# An antibody Fv against the strand face of ribosomal protein uS8

A lysine stands out from a strand in the middle of this site, offering a binder both a positive charge and a long aliphatic stem. It belongs to bacterial uS8, an RNA-binding protein of the small ribosomal subunit. Our binder is an antibody Fv, numbered sequentially along each chain rather than by an antibody scheme. All structures and outcomes here are computed predictions, untested by experiment.

Target sequence: MPMTDPIADLLVRIQSGSHRGFEKIDVPASRMKVGLVRILKAEGFIANYKVMEDARKHPSIRIYLKYAGVRQEVIQGVRRISKPGLRIYRPYGAFSKRGDAGAVTIVSTPKGLLTDRQAFQAKVGGELLCQVW

Starting Fv: VH: EVQLQESGPSLVKPSQTLSLTCSVTGDSFEYYDWSWIRKFPGNKLEYMGYIDVEGDTYYHPSLKSRISITRDTSKNQYYLQLNSVTTEDTATYYCARRQLQYWGQGTSVTVSS VL: DIVLTQSPATLSVTPGDSVSLSCRASQSVKDDLHWYQQKSHESPRLLIKYTDERLSGIPSRFSGSGSGTDFTLSINSVETEDFGMYFCQQDRSEPPTFGGGTKLEIK

Predicted structure:
Amino acid sequence: MPMTDPIADLLVRIQSGSHRGFEKIDVPASRMKVGLVRILKAEGFIANYKVMEDARKHPSIRIYLKYAGVRQEVIQGVRRISKPGLRIYRPYGAFSKRGDAGAVTIVSTPKGLLTDRQAFQAKVGGELLCQVW
Amino acid sequence: EVQLQESGPSLVKPSQTLSLTCSVTGDSFEYYDWSWIRKFPGNKLEYMGYIDVEGDTYYHPSLKSRISITRDTSKNQYYLQLNSVTTEDTATYYCARRQLQYWGQGTSVTVSS
Amino acid sequence: DIVLTQSPATLSVTPGDSVSLSCRASQSVKDDLHWYQQKSHESPRLLIKYTDERLSGIPSRFSGSGSGTDFTLSINSVETEDFGMYFCQQDRSEPPTFGGGTKLEIK
């Protein structure tokens, strides 16, 4: 069954893998998922990612999970904001220069996927995809 | 099937800029990062850098002051520019998809007076 | 940077011999260690990814093992087509790095 919300599925897989203490997880790639994972790496929530072919030569993302110490996960929580049936948009003025403390909101903008802080600095609004803390 | 092909000059004079092109077929810049690697005389391989899906680049620290990797997604090409070359930059240059399963044929570049 | 040290530098063998090539990392790369073959005038060919995962089309006489800092590429019953250079490569840490290579040559 194709998932009804691939972004929500990605977030759940990352959070579940972190709770279980996995070193890495593999998920089917999409343009949106690669963009999200790239931001998660840049913001320090995951250790790394690689895009590679799976056994059927389809693109797959290998996500290397990050821990703050022995048995201590970096990702404390995830939240899907926009859903396929209910999209949430905000202008750049709704964001702050410093962002939310300890949390990152990922925004789909005309300039690509940005964090809430980046969207504020670039003076663009967009669709709120998710939040990670 | 992914295919990569390097093109550019085989001879460059010291202090000039080395410019190479990688033409990619059978894939797009949608999912993968794209790399440049070189092999020196004596069989030493060096990972030079890559360009990611958003056009951001990562460079080997020893090259960071002189290297530029760019792309043209409409032509399905990406490029290497290495400034201020010396004879120590003589090598075979390869383009490759970042996880290094698909490589170009390689192009031999000599830096000489 | 993670330094990969390959030994021996040259390995001279007769077809039919079994060989092991060593790769040692200066710090743990866990299982993110990959093996390449390069024959004269060819580009590198990925043989084994993630320590022990043989790519499709690679003969079963090739196998990889190890973990952390110590890795081995084994070739059971070398064939004449196997002569050439072998490199290990890690991509656990940026920048990705290569070992210095082992030349497998006919005795």

That lysine is target K50, and in the starting model it pairs with light-chain D32 and D91. Further along the strand, target V51 and M52 form a hydrophobic patch under heavy-chain Y32, and target E53 meets CDR-H3. To one side, a target helix presents R38 to the acidic CDR-H2 loop.

## The central strands around target K50 and Y64

We begin with light-chain D32W, in CDR-L1, and the predicted outcome for binding is a steep decline. The aspartate forms a salt bridge with target K50 and both hydrogen-bonds to and rests against target Y64, although it lies near the like charge of target E23. The tryptophan variant cannot be placed reliably, so we have no new contacts to read. Plausibly a bulky, neutral ring is a poor substitute in this polar spot. The starting design remains the current lead.

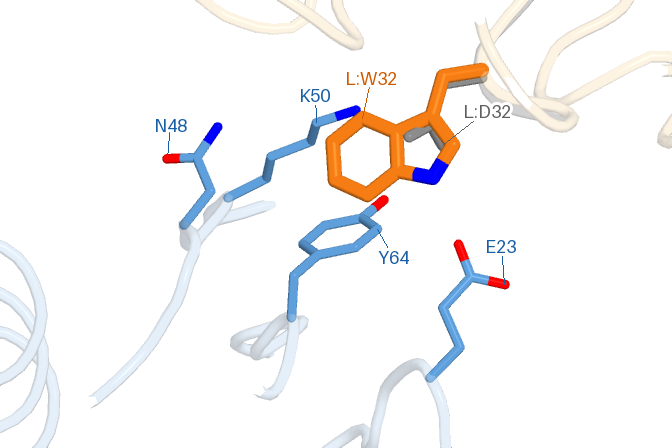
Light-chain D32W is laid onto the earlier design's pose near target E23, N48, K50 and Y64, with the old side chain gray, the new one orange and target residues blue. Each close-up shows one of several predicted models, with close polar atoms joined by dashes; the text counts only contacts that most of the models share.

What heavy-chain Q99V does, basically, is give predicted binding a large boost. In CDR-H3, the glutamine lies against target K50, whereas the valine only grazes target V51 and M52. Around it, heavy-chain Q101 gains a hydrogen bond to target E53, heavy-chain R98 comes near the like charge of target K50, and light-chain D32 lets go of target Y64. A small hydrophobic side chain may help the loop settle beside the patch, but these mixed changes hardly explain so large a gain. This variant becomes the current lead.

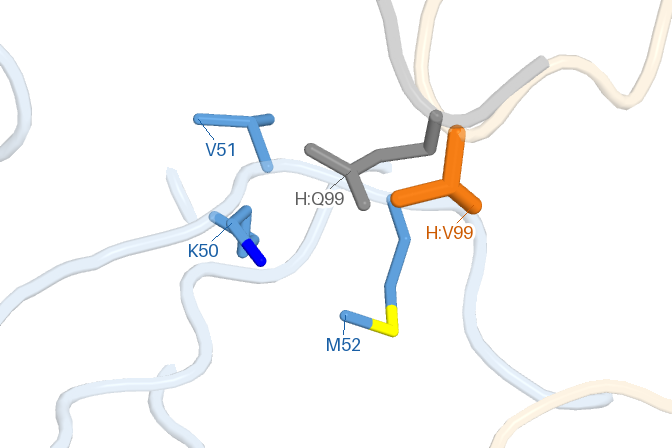
Heavy-chain Q99V is shown with target K50, V51 and M52.

Consider light-chain R92W, in CDR-L3. Relative to the current lead, modelled affinity is raised. The arginine's salt bridge with target E23 goes, and the tryptophan lies across target N48 and Y64, with a backbone hydrogen bond to that asparagine. Light-chain D31 also picks up a hydrogen bond to target Y64, and light-chain Y50 settles against target K50. I infer that covering this surface with a broad ring is worth more than the charge pair. The mutation is carried forward.

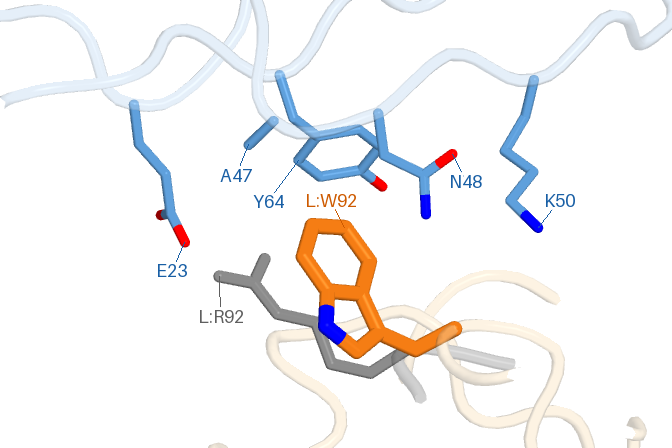
Light-chain R92W is shown among target E23, A47, N48, K50 and Y64.

For heavy-chain R98Y + light-chain D31N, computed affinity appears far lower than that of the current lead. The tyrosine replaces a like-charge approach to target K50 with packing, which looks helpful. The asparagine, however, only brushes target K24 and Y64, where the aspartate makes a salt bridge and a hydrogen bond respectively. Light-chain D32 regains its bond to target Y64 but loses its salt bridge with target K50, and heavy-chain Q101 releases target E53. The lost charge pairs could account for the drop, though we cannot apportion it between the mutations. Neither is kept.

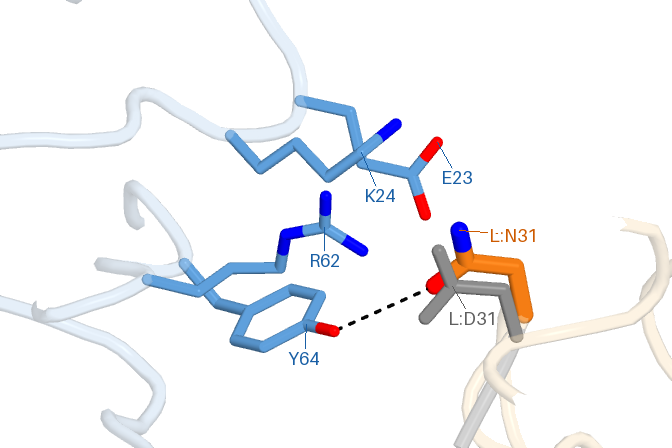
Light-chain D31N is shown with target E23, K24, R62 and Y64.

## The target helix and the strand around target E53

The predicted binding verdict on heavy-chain E54D is steady. This CDR-H2 glutamate leans on target R38, and the shorter aspartate forms a salt bridge with it. Heavy-chain D56 loses its own bridge to the same arginine, so one acid seems simply to take over from another. The current lead stays as it is.

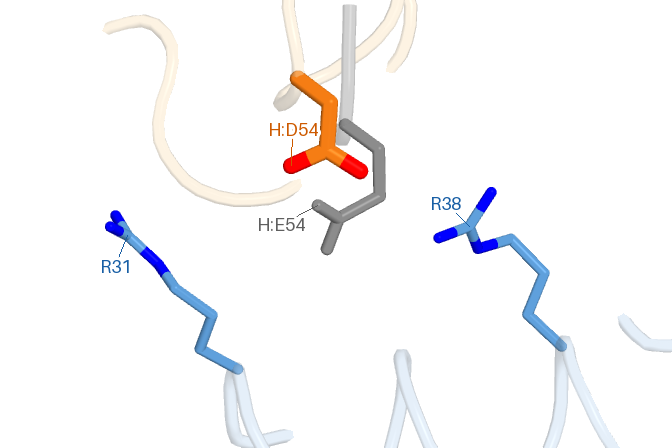
Heavy-chain E54D is shown beside target R31 and R38.

Next the binder receives heavy-chain Y32L + R97L, and the expected outcome for binding is a decline. In CDR-H1, leucine keeps the tyrosine's contacts with target V51 and M52 but no longer reaches target P59. In CDR-H3, the arginine lies along target E53 and pairs with its charge, while the leucine finds no lasting partner. Either loss could be responsible, and the pair is dropped.

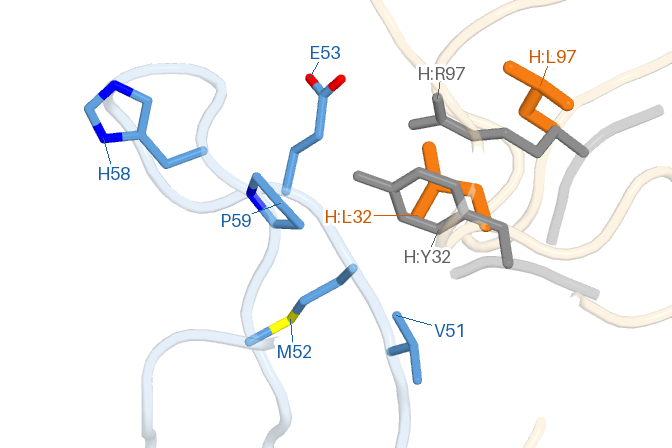
Heavy-chain Y32L + R97L is shown with target V51, M52, E53, H58 and P59.

What heavy-chain D56E does is leave modelled binding about where it was. The CDR-H2 aspartate has a salt bridge with target R38, and the glutamate makes only glancing contact there. That bridge apparently matters little, perhaps because heavy-chain D52 also pairs with the arginine. The aspartate stays.

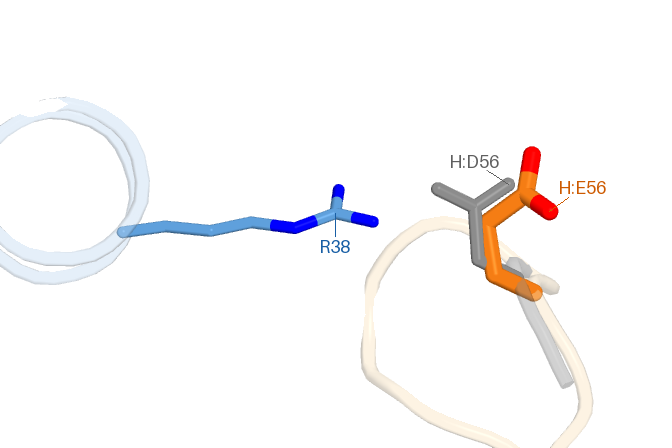
Heavy-chain D56E is shown next to target R38.

## The flanks of the strand face

Take heavy-chain Q101R + light-chain D31L. Against the current lead, predicted affinity is sharply lowered. The glutamine's hydrogen bond to target E53 gives way to an arginine near the positive charge of target K57. The leucine holds no stable contact, forfeiting the aspartate's links to target K24 and Y64. Light-chain D91 also loses its salt bridge with target K50, and light-chain Y50 comes off target R62. Both variants that remove light-chain D31 fare badly, which suggests the acid matters, but each carries a second mutation. This one is set aside too.

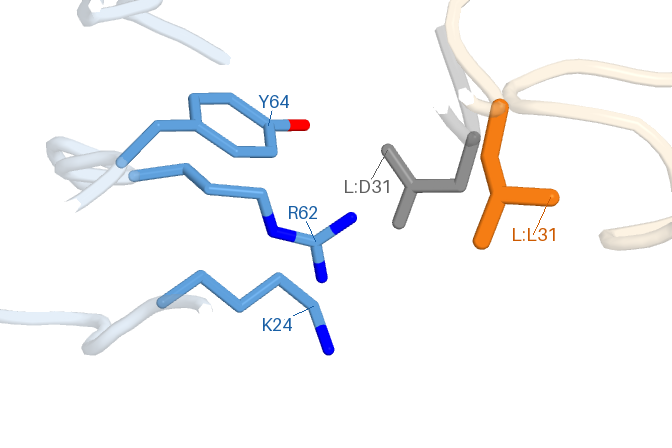
Light-chain D31L is shown with target K24, R62 and Y64.

The heavy-chain V53N + light-chain Y50S variant comes out with higher computed affinity than the current lead. In CDR-H2, a hydrophobic contact with target V34 is exchanged for a hydrogen bond to target R38, while heavy-chain E54 and D56 lose contacts with that arginine. In CDR-L2, a tyrosine spread over target K50, M52 and R62 becomes a serine hydrogen-bonded to target R62. Heavy-chain V99 and light-chain K49 now close onto target M52, and light-chain D32 onto target K50. Removing the ring may let its neighbours move in, but neither mutation is tested alone. Both enter the current lead.

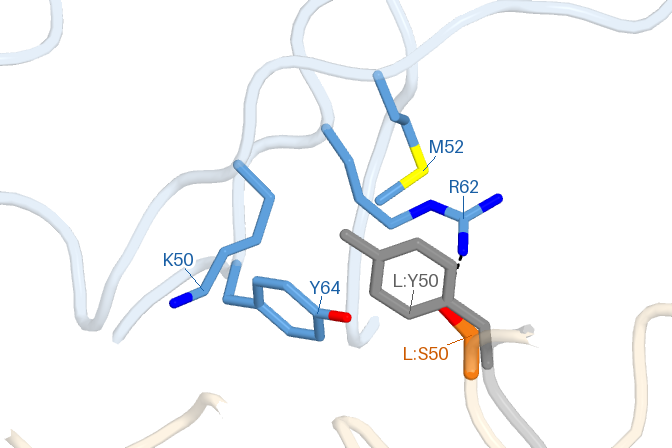
Light-chain Y50S is shown with target K50, M52, R62 and Y64.

For heavy-chain Y31L, the verdict on predicted binding is essentially no change. The CDR-H1 tyrosine covers target A29, S30 and P59, and the leucine covers target S30, R31 and P59. At target R38, heavy-chain E54 and D56 resume contact as heavy-chain N53 loses its hydrogen bond. This edge seems to accept an aliphatic side chain as readily as a ring. The current lead keeps its tyrosine.

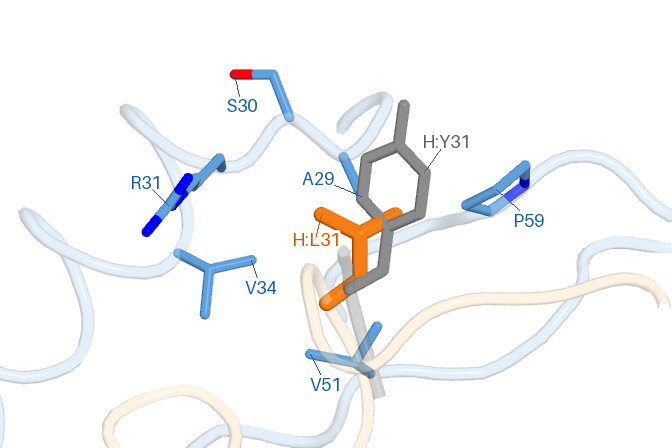
Heavy-chain Y31L is shown with target residues including A29, S30, R31 and P59.

Back in CDR-L3, the mutation is light-chain W92H, and the modelled outcome for binding is a large decline. In the current lead, the tryptophan spans target A47, N48 and Y64 and retains the backbone hydrogen bond. Histidine makes no persistent contact, and light-chain D31 loses its hydrogen bond to target Y64. Since tryptophan outperforms both arginine and histidine, the likely requirement is a large, mostly nonpolar face, which a small polar ring cannot supply. The tryptophan is retained.

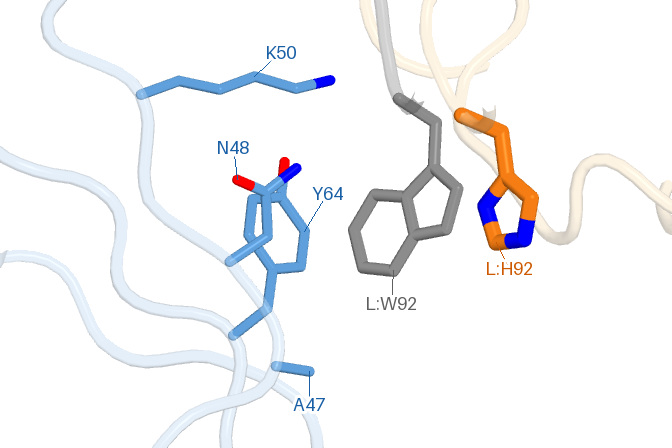
Light-chain W92H is shown with target A47, N48, K50 and Y64.

## The heavy-chain loops

In effect, heavy-chain D52E leaves expected binding as it was. The longer CDR-H2 acid preserves the salt bridge with target R38 and also rests against that side chain, while heavy-chain E54 gains contact with target R31. The extra contact brings no evident benefit, so acid length seems unimportant here, as at heavy-chain positions 54 and 56. The mutation is not carried forward.

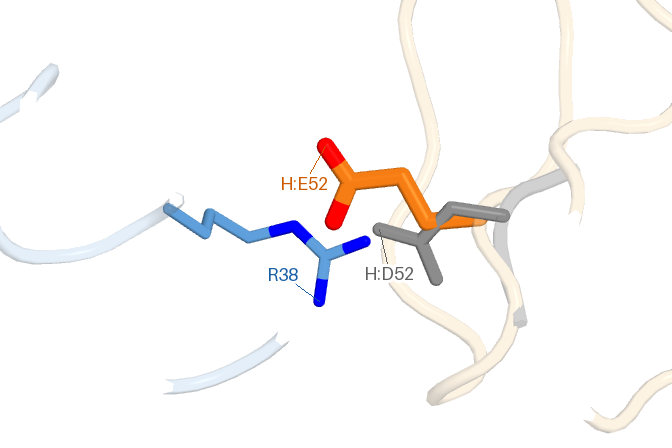
Heavy-chain D52E is shown beside target R38.

Now consider heavy-chain Y31L + V99F. Relative to the current lead, predicted affinity is lowered. The leucine keeps target S30 and P59 but gives up target A29, and the phenylalanine touches target K50, V51 and M52, where valine meets only the methionine. New salt bridges form with the target helix, yet heavy-chain Y32 loses its packing against target M52, as does heavy-chain R97 against target E53. Because Y31L alone is neutral, suspicion falls on the phenylalanine, or on the combination. The ring may gain its contacts by crowding its neighbours. The current lead is unchanged.

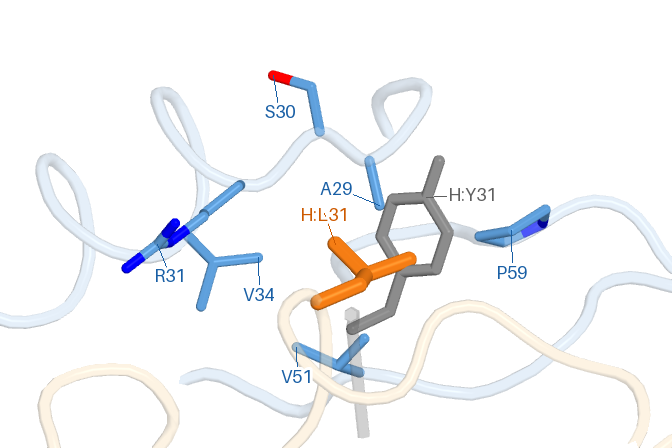
Heavy-chain Y31L is shown among target A29, S30, R31, V34, V51 and P59.

With heavy-chain R97Y, computed affinity looks far lower than that of the current lead. The arginine's salt bridge and packing with target E53 disappear, and the tyrosine finds no stable hold. Heavy-chain R98 moves against that glutamate and CDR-H1 gains contacts with target R31, but heavy-chain Y32 slips off target M52 and light-chain W92 off target A47. Together with the earlier leucine variant, this suggests that the position needs a long, positive side chain. The arginine stays.

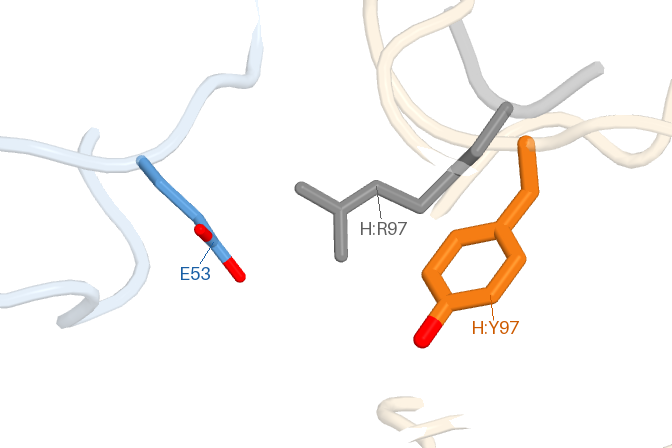
Heavy-chain R97Y is shown with target E53.

## The whole interface

The best design carries heavy-chain V53N + Q99V and light-chain Y50S + R92W. Its interface is modelled with confidence, and its predicted binding is far better than that of the starting Fv.

Final Fv: VH: EVQLQESGPSLVKPSQTLSLTCSVTGDSFEYYDWSWIRKFPGNKLEYMGYIDNEGDTYYHPSLKSRISITRDTSKNQYYLQLNSVTTEDTATYYCARRVLQYWGQGTSVTVSS VL: DIVLTQSPATLSVTPGDSVSLSCRASQSVKDDLHWYQQKSHESPRLLIKSTDERLSGIPSRFSGSGSGTDFTLSINSVETEDFGMYFCQQDWSEPPTFGGGTKLEIK

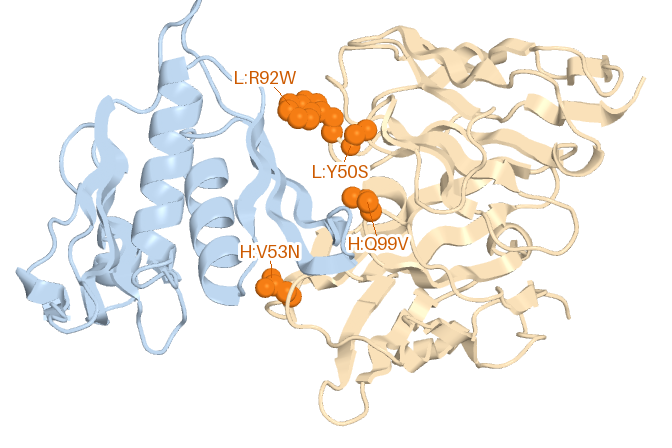
The final complex is shown with the target pale blue, the binder pale orange and the side chains that differ from the start as orange spheres.

The predictions favor a binder that answers the charges on the target's strands. That means light-chain D32 and D91 at target K50, heavy-chain R97 at target E53, and probably light-chain D31 at target K24 and Y64. They also favor tryptophan at light-chain 92, covering target A47, N48 and Y64, and a compact hydrophobic residue at heavy-chain 99, sharing target M52 with heavy-chain Y32. Small hydrogen-bonding residues at heavy-chain 53 and light-chain 50 are favored as a pair.

There is more latitude toward the target helix, where either acid serves at heavy-chain 52, 54 or 56, and leucine can stand in for tyrosine at heavy-chain 31. The predictions argue against putting aromatic rings in place of the paired charges at light-chain 32 or heavy-chain 97, and against shrinking the ring at light-chain 92. Less directly, they also discourage neutralizing light-chain 31 or adding bulk at heavy-chain 99.